# Side-chain swaps in a minibinder against a sigma-70 family sigma factor

The target was a sigma-70 family RNA polymerase sigma factor from a Saprospiraceae bacterium.

Target sequence: MKPEELEALDLLRQEFKLEFAADPDLNQIIEQLADQVAYYLEHKPDLLFSYFYRMDIDEQDVAHVLNFPQEEPVNILLAKMIFYRQVARAQTKLHYRQSPIEWDFQDDPYSS

Starting binder sequence: NLSPDEIVEHAARTYRELADAQAARIARRAAAGEIEDEEAELRASKRRLYEVLVRRLLKRKKELGISDEEFEEMLREFREAISQ

Predicted starting complex, target first:
Amino acid sequence: MKPEELEALDLLRQEFKLEFAADPDLNQIIEQLADQVAYYLEHKPDLLFSYFYRMDIDEQDVAHVLNFPQEEPVNILLAKMIFYRQVARAQTKLHYRQSPIEWDFQDDPYSS
Amino acid sequence: NLSPDEIVEHAARTYRELADAQAARIARRAAAGEIEDEEAELRASKRRLYEVLVRRLLKRKKELGISDEEFEEMLREFREAISQ
Repeated sequence: MKPEELEALDLLRQEFKLEFAADPDLNQIIEQLADQVAYYLEHKPDLLFSYFYRMDIDEQDVAHVLNFPQEEPVNILLAKMIFYRQVARAQTKLHYRQSPIEWDFQDDPYSS
Repeated sequence: NLSPDEIVEHAARTYRELADAQAARIARRAAAGEIEDEEAELRASKRRLYEVLVRRLLKRKKELGISDEEFEEMLREFREAISQ
């Protein structure tokens, strides 16, 4: 995996409490993230949409996935948007060598 | 643009996709001893997903100017589609 993808995985692993048995490929990462997205869509949609906003994920892109038929399940597509947005953020951090404060779902009762 | 029938079909497909993902998650947690009553969790999950998708359909009604009469029929069709 590229360095920015490894950084994104590390951040998302904490934020969404992802667990892998071994070195995951990108499909395994997306699938586990998609399971968590499905959970948040059901249980805490306001937190998920607030996360999209804080991550600067275009709300029109999210609405498009939710409103129009796609070739992939909705949770998979939203997970891809989250993952690749984190990759883009990681690229920016590596370029500027900064460590901004990251939001996560640590107060989520499910993670306890 | 989607017709009302296509909107309902999409909503029902989305409901099933999310319900399948949550059923698998509930089953894994039940096998790990984290859930006391698996059947109750499944019923609660389906109820919450129904409410999520109805809220999405209400938003689409407003965006597209769908009449109250047509929307009530859309909800009836949606309920039928997901009860199978």

All structures here were modelled, and effects on binding were predicted from them, not measured.

## Trial 1: p.Arg56Ala

The binder swap p.Arg56Ala sharply lowered predicted affinity and was dropped. In the binder's second helix, Arg56 had rested against target Leu66 and hydrogen-bonded to target Asn67. With alanine, the model found no reliable binding arrangement, plausibly because a methyl group offers neither the reach nor the hydrogen bond.

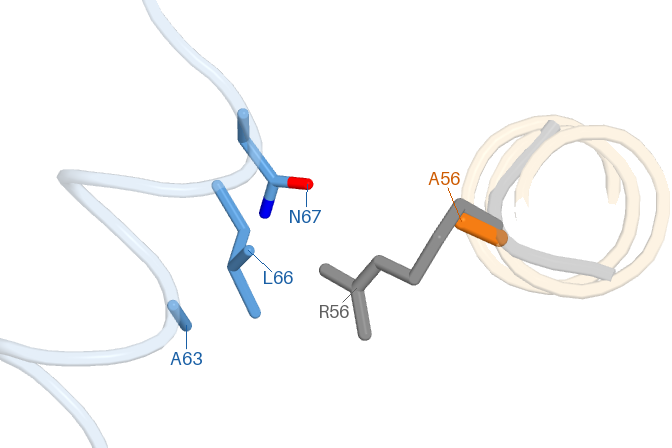
The p.Arg56Ala swap overlaid on the earlier pose near target Ala63, Leu66 and Asn67, with the old side chain gray, the new one orange and target residues blue. Only one of the repeated predictions is pictured each time, with dashes for its possible hydrogen bonds; some don't hold up in repeat predictions, and the text doesn't count them.

## Trial 2: p.His10Asn and p.Ala81Leu

Together, p.His10Asn and p.Ala81Leu ranked far higher than the start, and both were carried forward. In the binder's first helix, His10 had hydrogen-bonded to the backbone of target Leu66 and lain against target Asn67, Phe68 and Pro69. Asn10 bonded to the backbones of both Leu66 and Asn67 while still touching Phe68, and binder Val52 gained contact with target Glu42.

Position 81, in the binder's third helix, made no lasting target contact before or after. A small amide may suit this stretch of target backbone, but neither swap was tested alone.

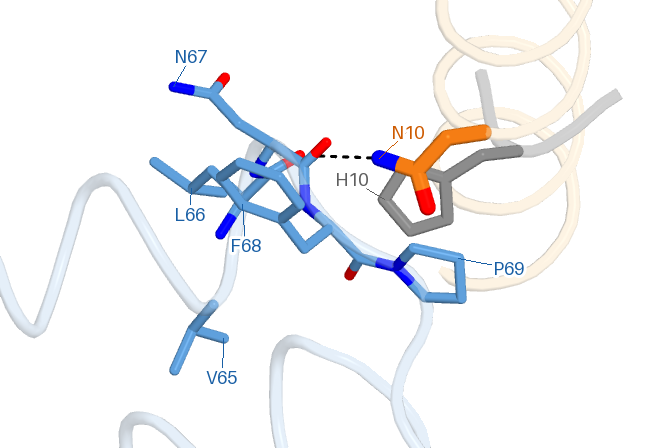
The p.His10Asn swap beside target Leu66, Asn67, Phe68 and Pro69.

## Trial 3: p.Arg48Lys and p.Leu49Tyr

The calculation strongly disfavored p.Arg48Lys with p.Leu49Tyr, leaving the best design so far unchanged. In the binder's second helix, Arg48 had formed a salt bridge with target Glu42 and touched target His43, while Leu49 also leaned on Glu42. The variant could not be placed with confidence. Lysine keeps the charge but lacks arginine's broad guanidinium group, and tyrosine needs more room than leucine, so either could have been responsible.

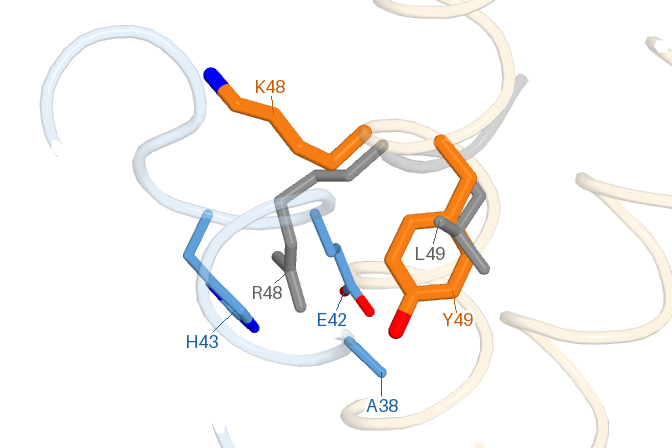
The p.Arg48Lys and p.Leu49Tyr swaps superimposed on the earlier pose, with target Ala38, Glu42 and His43.

## Trial 4: p.Leu49His and p.Arg60Gln

With p.Leu49His and p.Arg60Gln, the design was much less likely to bind, by the model, and neither was kept. Binder Leu49 had touched target Glu42, and Arg60, farther along the same helix, had touched target Asn67. No dependable complex emerged. Position 49 may tolerate rings poorly, although both replacements there came with another swap.

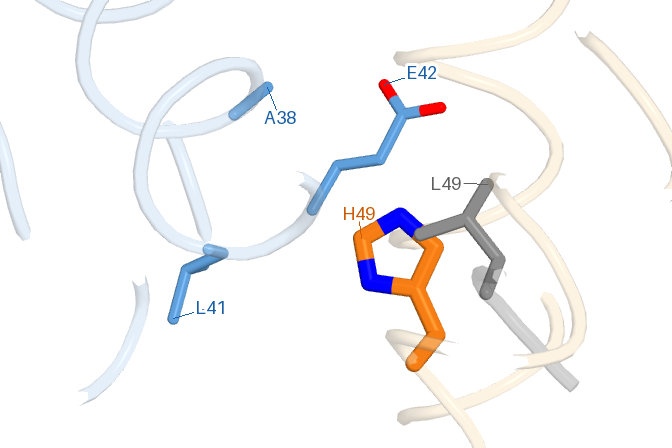
The p.Leu49His swap near target Ala38, Leu41 and Glu42.

## Trial 5: p.Arg25Lys

Predicted affinity fell steeply with p.Arg25Lys, which was discarded. Arg25, in the binder's first helix, had lain against target Tyr39, whereas the lysine variant had no well-defined placement. Keeping the positive charge was evidently not enough, but the old contact does little to explain so large a fall.

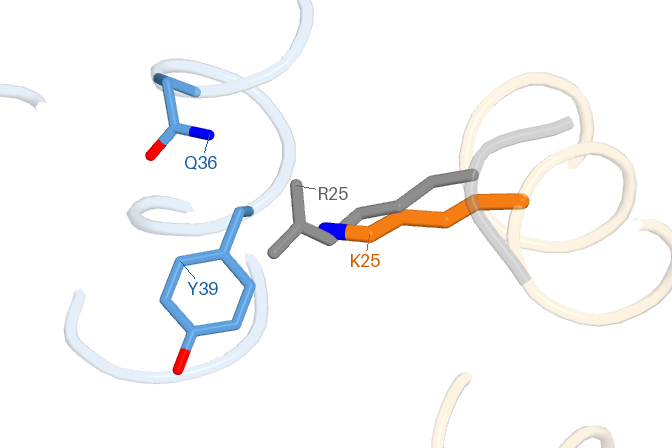
The p.Arg25Lys swap with target Gln36 and Tyr39.

## Trial 6: p.Asn10Met

The p.Asn10Met variant ranked lower than the best design so far, so the binder kept Asn10. Methionine nestled against target Asn67, Phe68 and Pro69 but gave up the hydrogen bonds to the backbone of target Leu66 and Asn67. Its side chain cannot donate such bonds, which suggests that they mattered more here than added nonpolar contact.

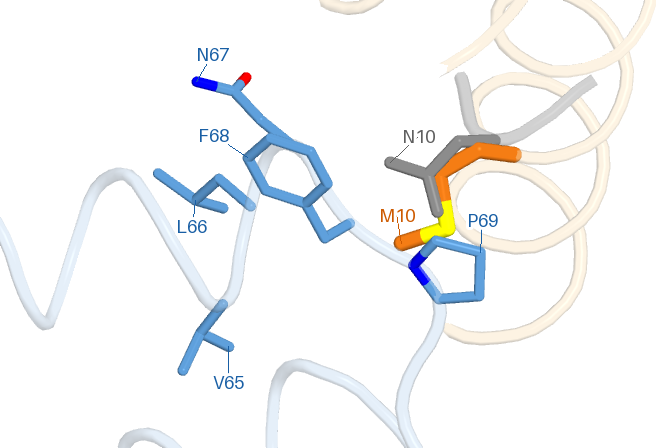
The p.Asn10Met swap alongside target Leu66, Asn67, Phe68 and Pro69.

## Trial 7: p.Arg28Asn

The swap p.Arg28Asn was computed to be highly unfavorable and was set aside. From the binder's first helix, Arg28 had made a salt bridge with target Asp35. With asparagine, the binder's position on the target became uncertain. A short, neutral side chain may have removed useful attraction to this acidic spot.

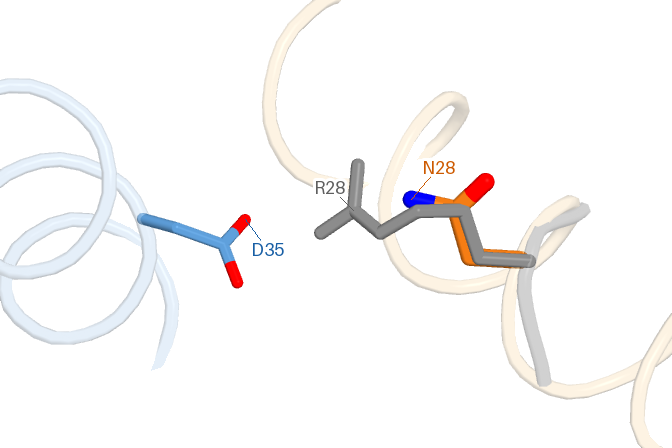
The p.Arg28Asn swap and target Asp35.

## Trial 8: p.Gln22Arg

Predicted affinity rose sharply with p.Gln22Arg, which joined the best design so far. Gln22, in the binder's first helix, had simply touched target Glu42. Arg22 formed a salt bridge with it and also lay against target Ala38 and Tyr39, while binder Arg25 lost its contact with Tyr39. Arginine probably suited the site because its long chain could cover the target helix while its charged tip paired with the glutamate.

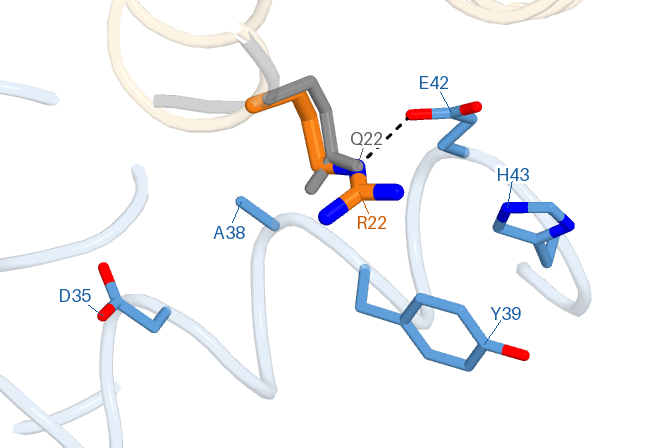
The p.Gln22Arg swap among target Ala38, Tyr39 and Glu42.

## Trial 9: p.Ser45Gly

The p.Ser45Gly variant ranked far lower and was not retained. Ser45, in the binder's second helix, had hydrogen-bonded to target Glu42, which glycine only grazed. Binder Arg22 also lost contact with target Ala38 and Tyr39, and binder Asn10 traded its bond to the backbone of target Asn67 for contact with target Pro69. Losing the hydroxyl was a likely cause, perhaps compounded by glycine's tendency to loosen helices.

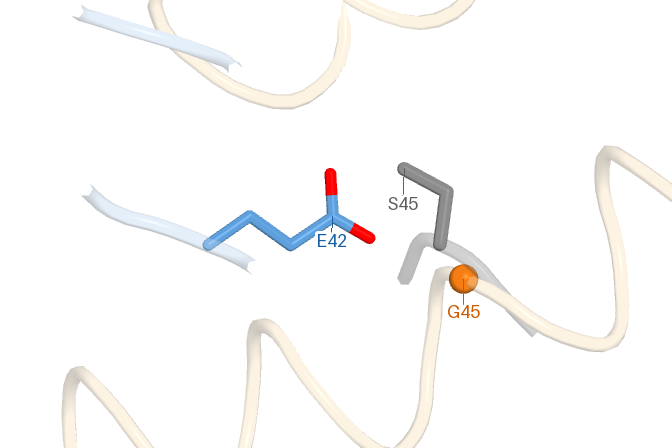
The p.Ser45Gly swap next to target Glu42.

## Trial 10: p.Ala21Gly and p.Ser45Asp

Combining p.Ala21Gly with p.Ser45Asp was heavily disfavored by the calculation, and both were dropped. Binder Ala21 had only brushed target Ala38 and Asn75, while binder Ser45 had bonded to target Glu42. The model could not settle on a complex. Aspartate would replace a hydrogen-bond donor with a negative charge beside the glutamate, but the new glycine may also have weakened the binder's first helix.

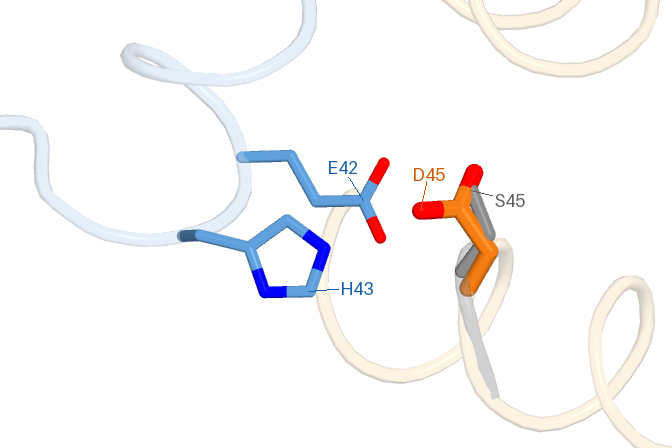
The p.Ser45Asp swap mapped onto the earlier pose, near target Glu42 and His43.

## Trial 11: p.Thr14Trp

By the model, p.Thr14Trp made the design less likely to bind, so threonine stayed. In the binder's first helix, Thr14 had scarcely reached target Leu66 and Val74. Tryptophan pressed against both and against target Leu41, and it hydrogen-bonded to the Leu66 backbone. Binder Leu18 also gained contact with target Asn75, but binder Asn10 lost its bond to the backbone of target Asn67. That loss may have mattered, though the contacts do not readily explain the result.

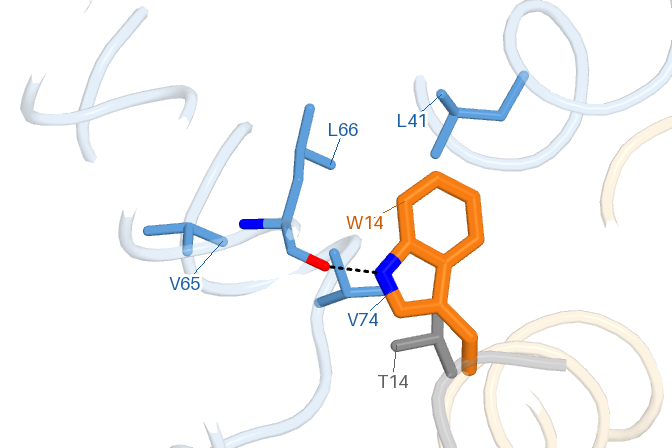
The p.Thr14Trp swap with target Leu41, Leu66 and Val74.

## Trial 12: p.Leu2Tyr and p.Arg48Asn

Predicted affinity fell with p.Leu2Tyr and p.Arg48Asn, and neither went forward. In the binder's opening loop, Tyr2 touched target Phe68 as leucine had. Binder Asn48 hydrogen-bonded to target Glu42 but lacked arginine's salt bridge and its contacts with target His43. Binder Asn10 let go of target Phe68 and the Leu66 backbone, where binder Thr14 gained a hydrogen bond. The lost charge is a plausible cause, though it was not isolated.

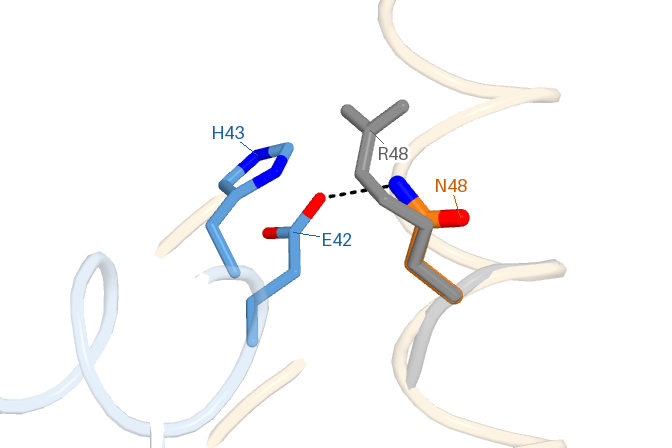
The p.Arg48Asn swap beside target Glu42 and His43.

## Trial 13: p.Ala21Leu

The swap p.Ala21Leu was computed to be very unfavorable and was rejected. Binder Ala21 had sat at the edge of contact with target Ala38 and Asn75, and leucine left the model without a trustworthy arrangement. There may have been too little room for a larger side chain, since light contact need not mean an empty pocket.

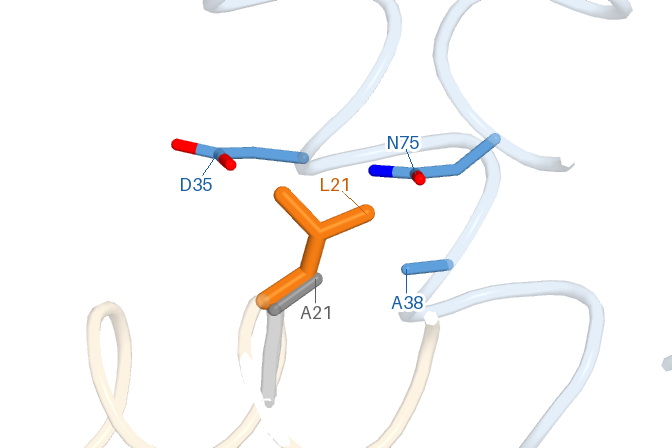
The p.Ala21Leu swap overlaid on the earlier pose, with target Asp35, Ala38 and Asn75.

## Trial 14: p.Arg28Lys

The calculation favored p.Arg28Lys, and it entered the best design so far. Binder Lys28 gave up the salt bridge to target Asp35 and had no persistent target partner. Elsewhere, binder Lys59 gained a salt bridge with target Glu59. Binder Thr14 took over the bond to the backbone of target Leu66 from binder Asn10, whose packing shifted from target Phe68 to Pro69.

The benefit may have come from these distant adjustments. Unlike asparagine, lysine also preserved a positive charge, which could attract the target without a fixed pairing.

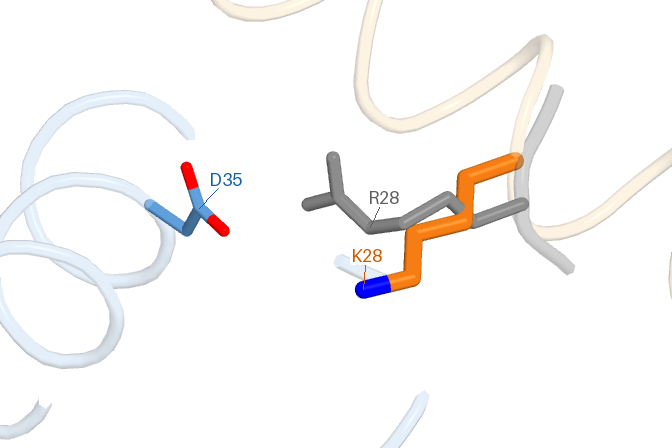
The p.Arg28Lys swap and target Asp35.

## Trial 15: p.Arg56Ile

With p.Arg56Ile, predicted affinity fell a long way, so the binder kept Arg56. Arginine had touched target Leu66 and hydrogen-bonded to target Asn67, and the isoleucine variant yielded no convincing complex. Taken with the alanine result, this suggests that nonpolar bulk could not replace arginine's length and polar tip.

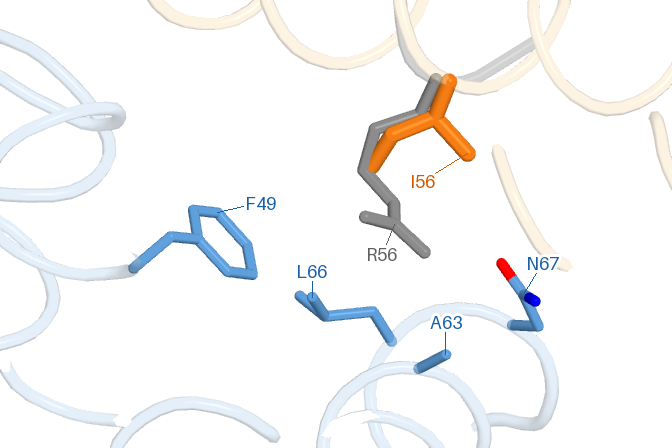
The p.Arg56Ile swap superimposed on the earlier pose, near target Phe49, Ala63, Leu66 and Asn67.

## Trial 16: p.Arg25Gln

The p.Arg25Gln variant ranked about level with the best design so far and was not adopted. Binder Arg25 by then only skimmed target Asp35, whereas glutamine rested against that residue and hydrogen-bonded to its backbone. The contrast with lysine may reflect the changed surroundings, since binder Arg22 had meanwhile taken over the contact with target Tyr39.

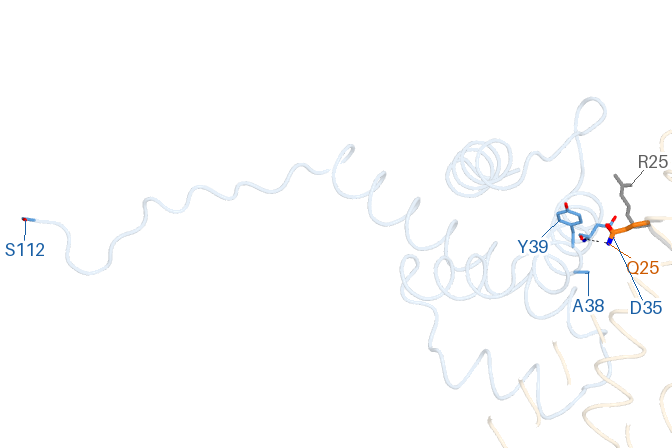
The p.Arg25Gln swap near target Asp35, Ala38 and Tyr39.

## The final design: p.His10Asn, p.Gln22Arg, p.Arg28Lys and p.Ala81Leu

The best design overall came from trial 14. It ranked far higher than the start, and its interface was predicted with confidence.

Final binder sequence: NLSPDEIVENAARTYRELADARAARIAKRAAAGEIEDEEAELRASKRRLYEVLVRRLLKRKKELGISDEEFEEMLREFRELISQ

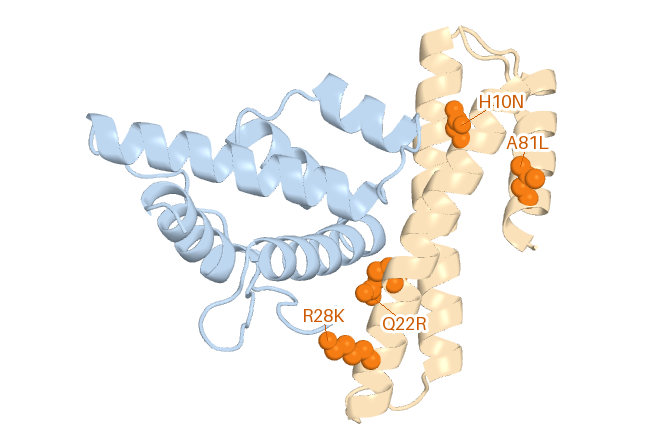
The whole final complex, with the target pale blue, the binder pale orange and side chains that differ from the start as orange spheres.

## What this target wants from a binder

The predictions favored surrounding target Glu42 with positive charge and hydrogen-bond donors: arginine at binder positions 22 and 48 and serine at 45, with leucine alongside at 49. Around target Leu66 and Asn67, they favored a long, polar arginine at binder position 56 and a compact donor, asparagine, at 10. Binder position 28 fared best with lysine, and 21 with a small alanine. Binder Leu18 supplied nonpolar contact with target Ala38, Leu41 and Val74, and binder Arg55 and Lys59 paired with target Asp46 and Glu59, although these positions were never varied.

The calculation disfavored alanine or isoleucine at binder position 56, methionine at 10, asparagine at 28, glycine at 45, added bulk at 14 or 21 and, in an earlier design, lysine at 25. Paired swaps also cautioned, less directly, against aspartate at 45, rings at 49 and replacing binder Arg48. Well-placed charges and hydrogen bonds appeared to do more for predicted affinity than extra contact alone.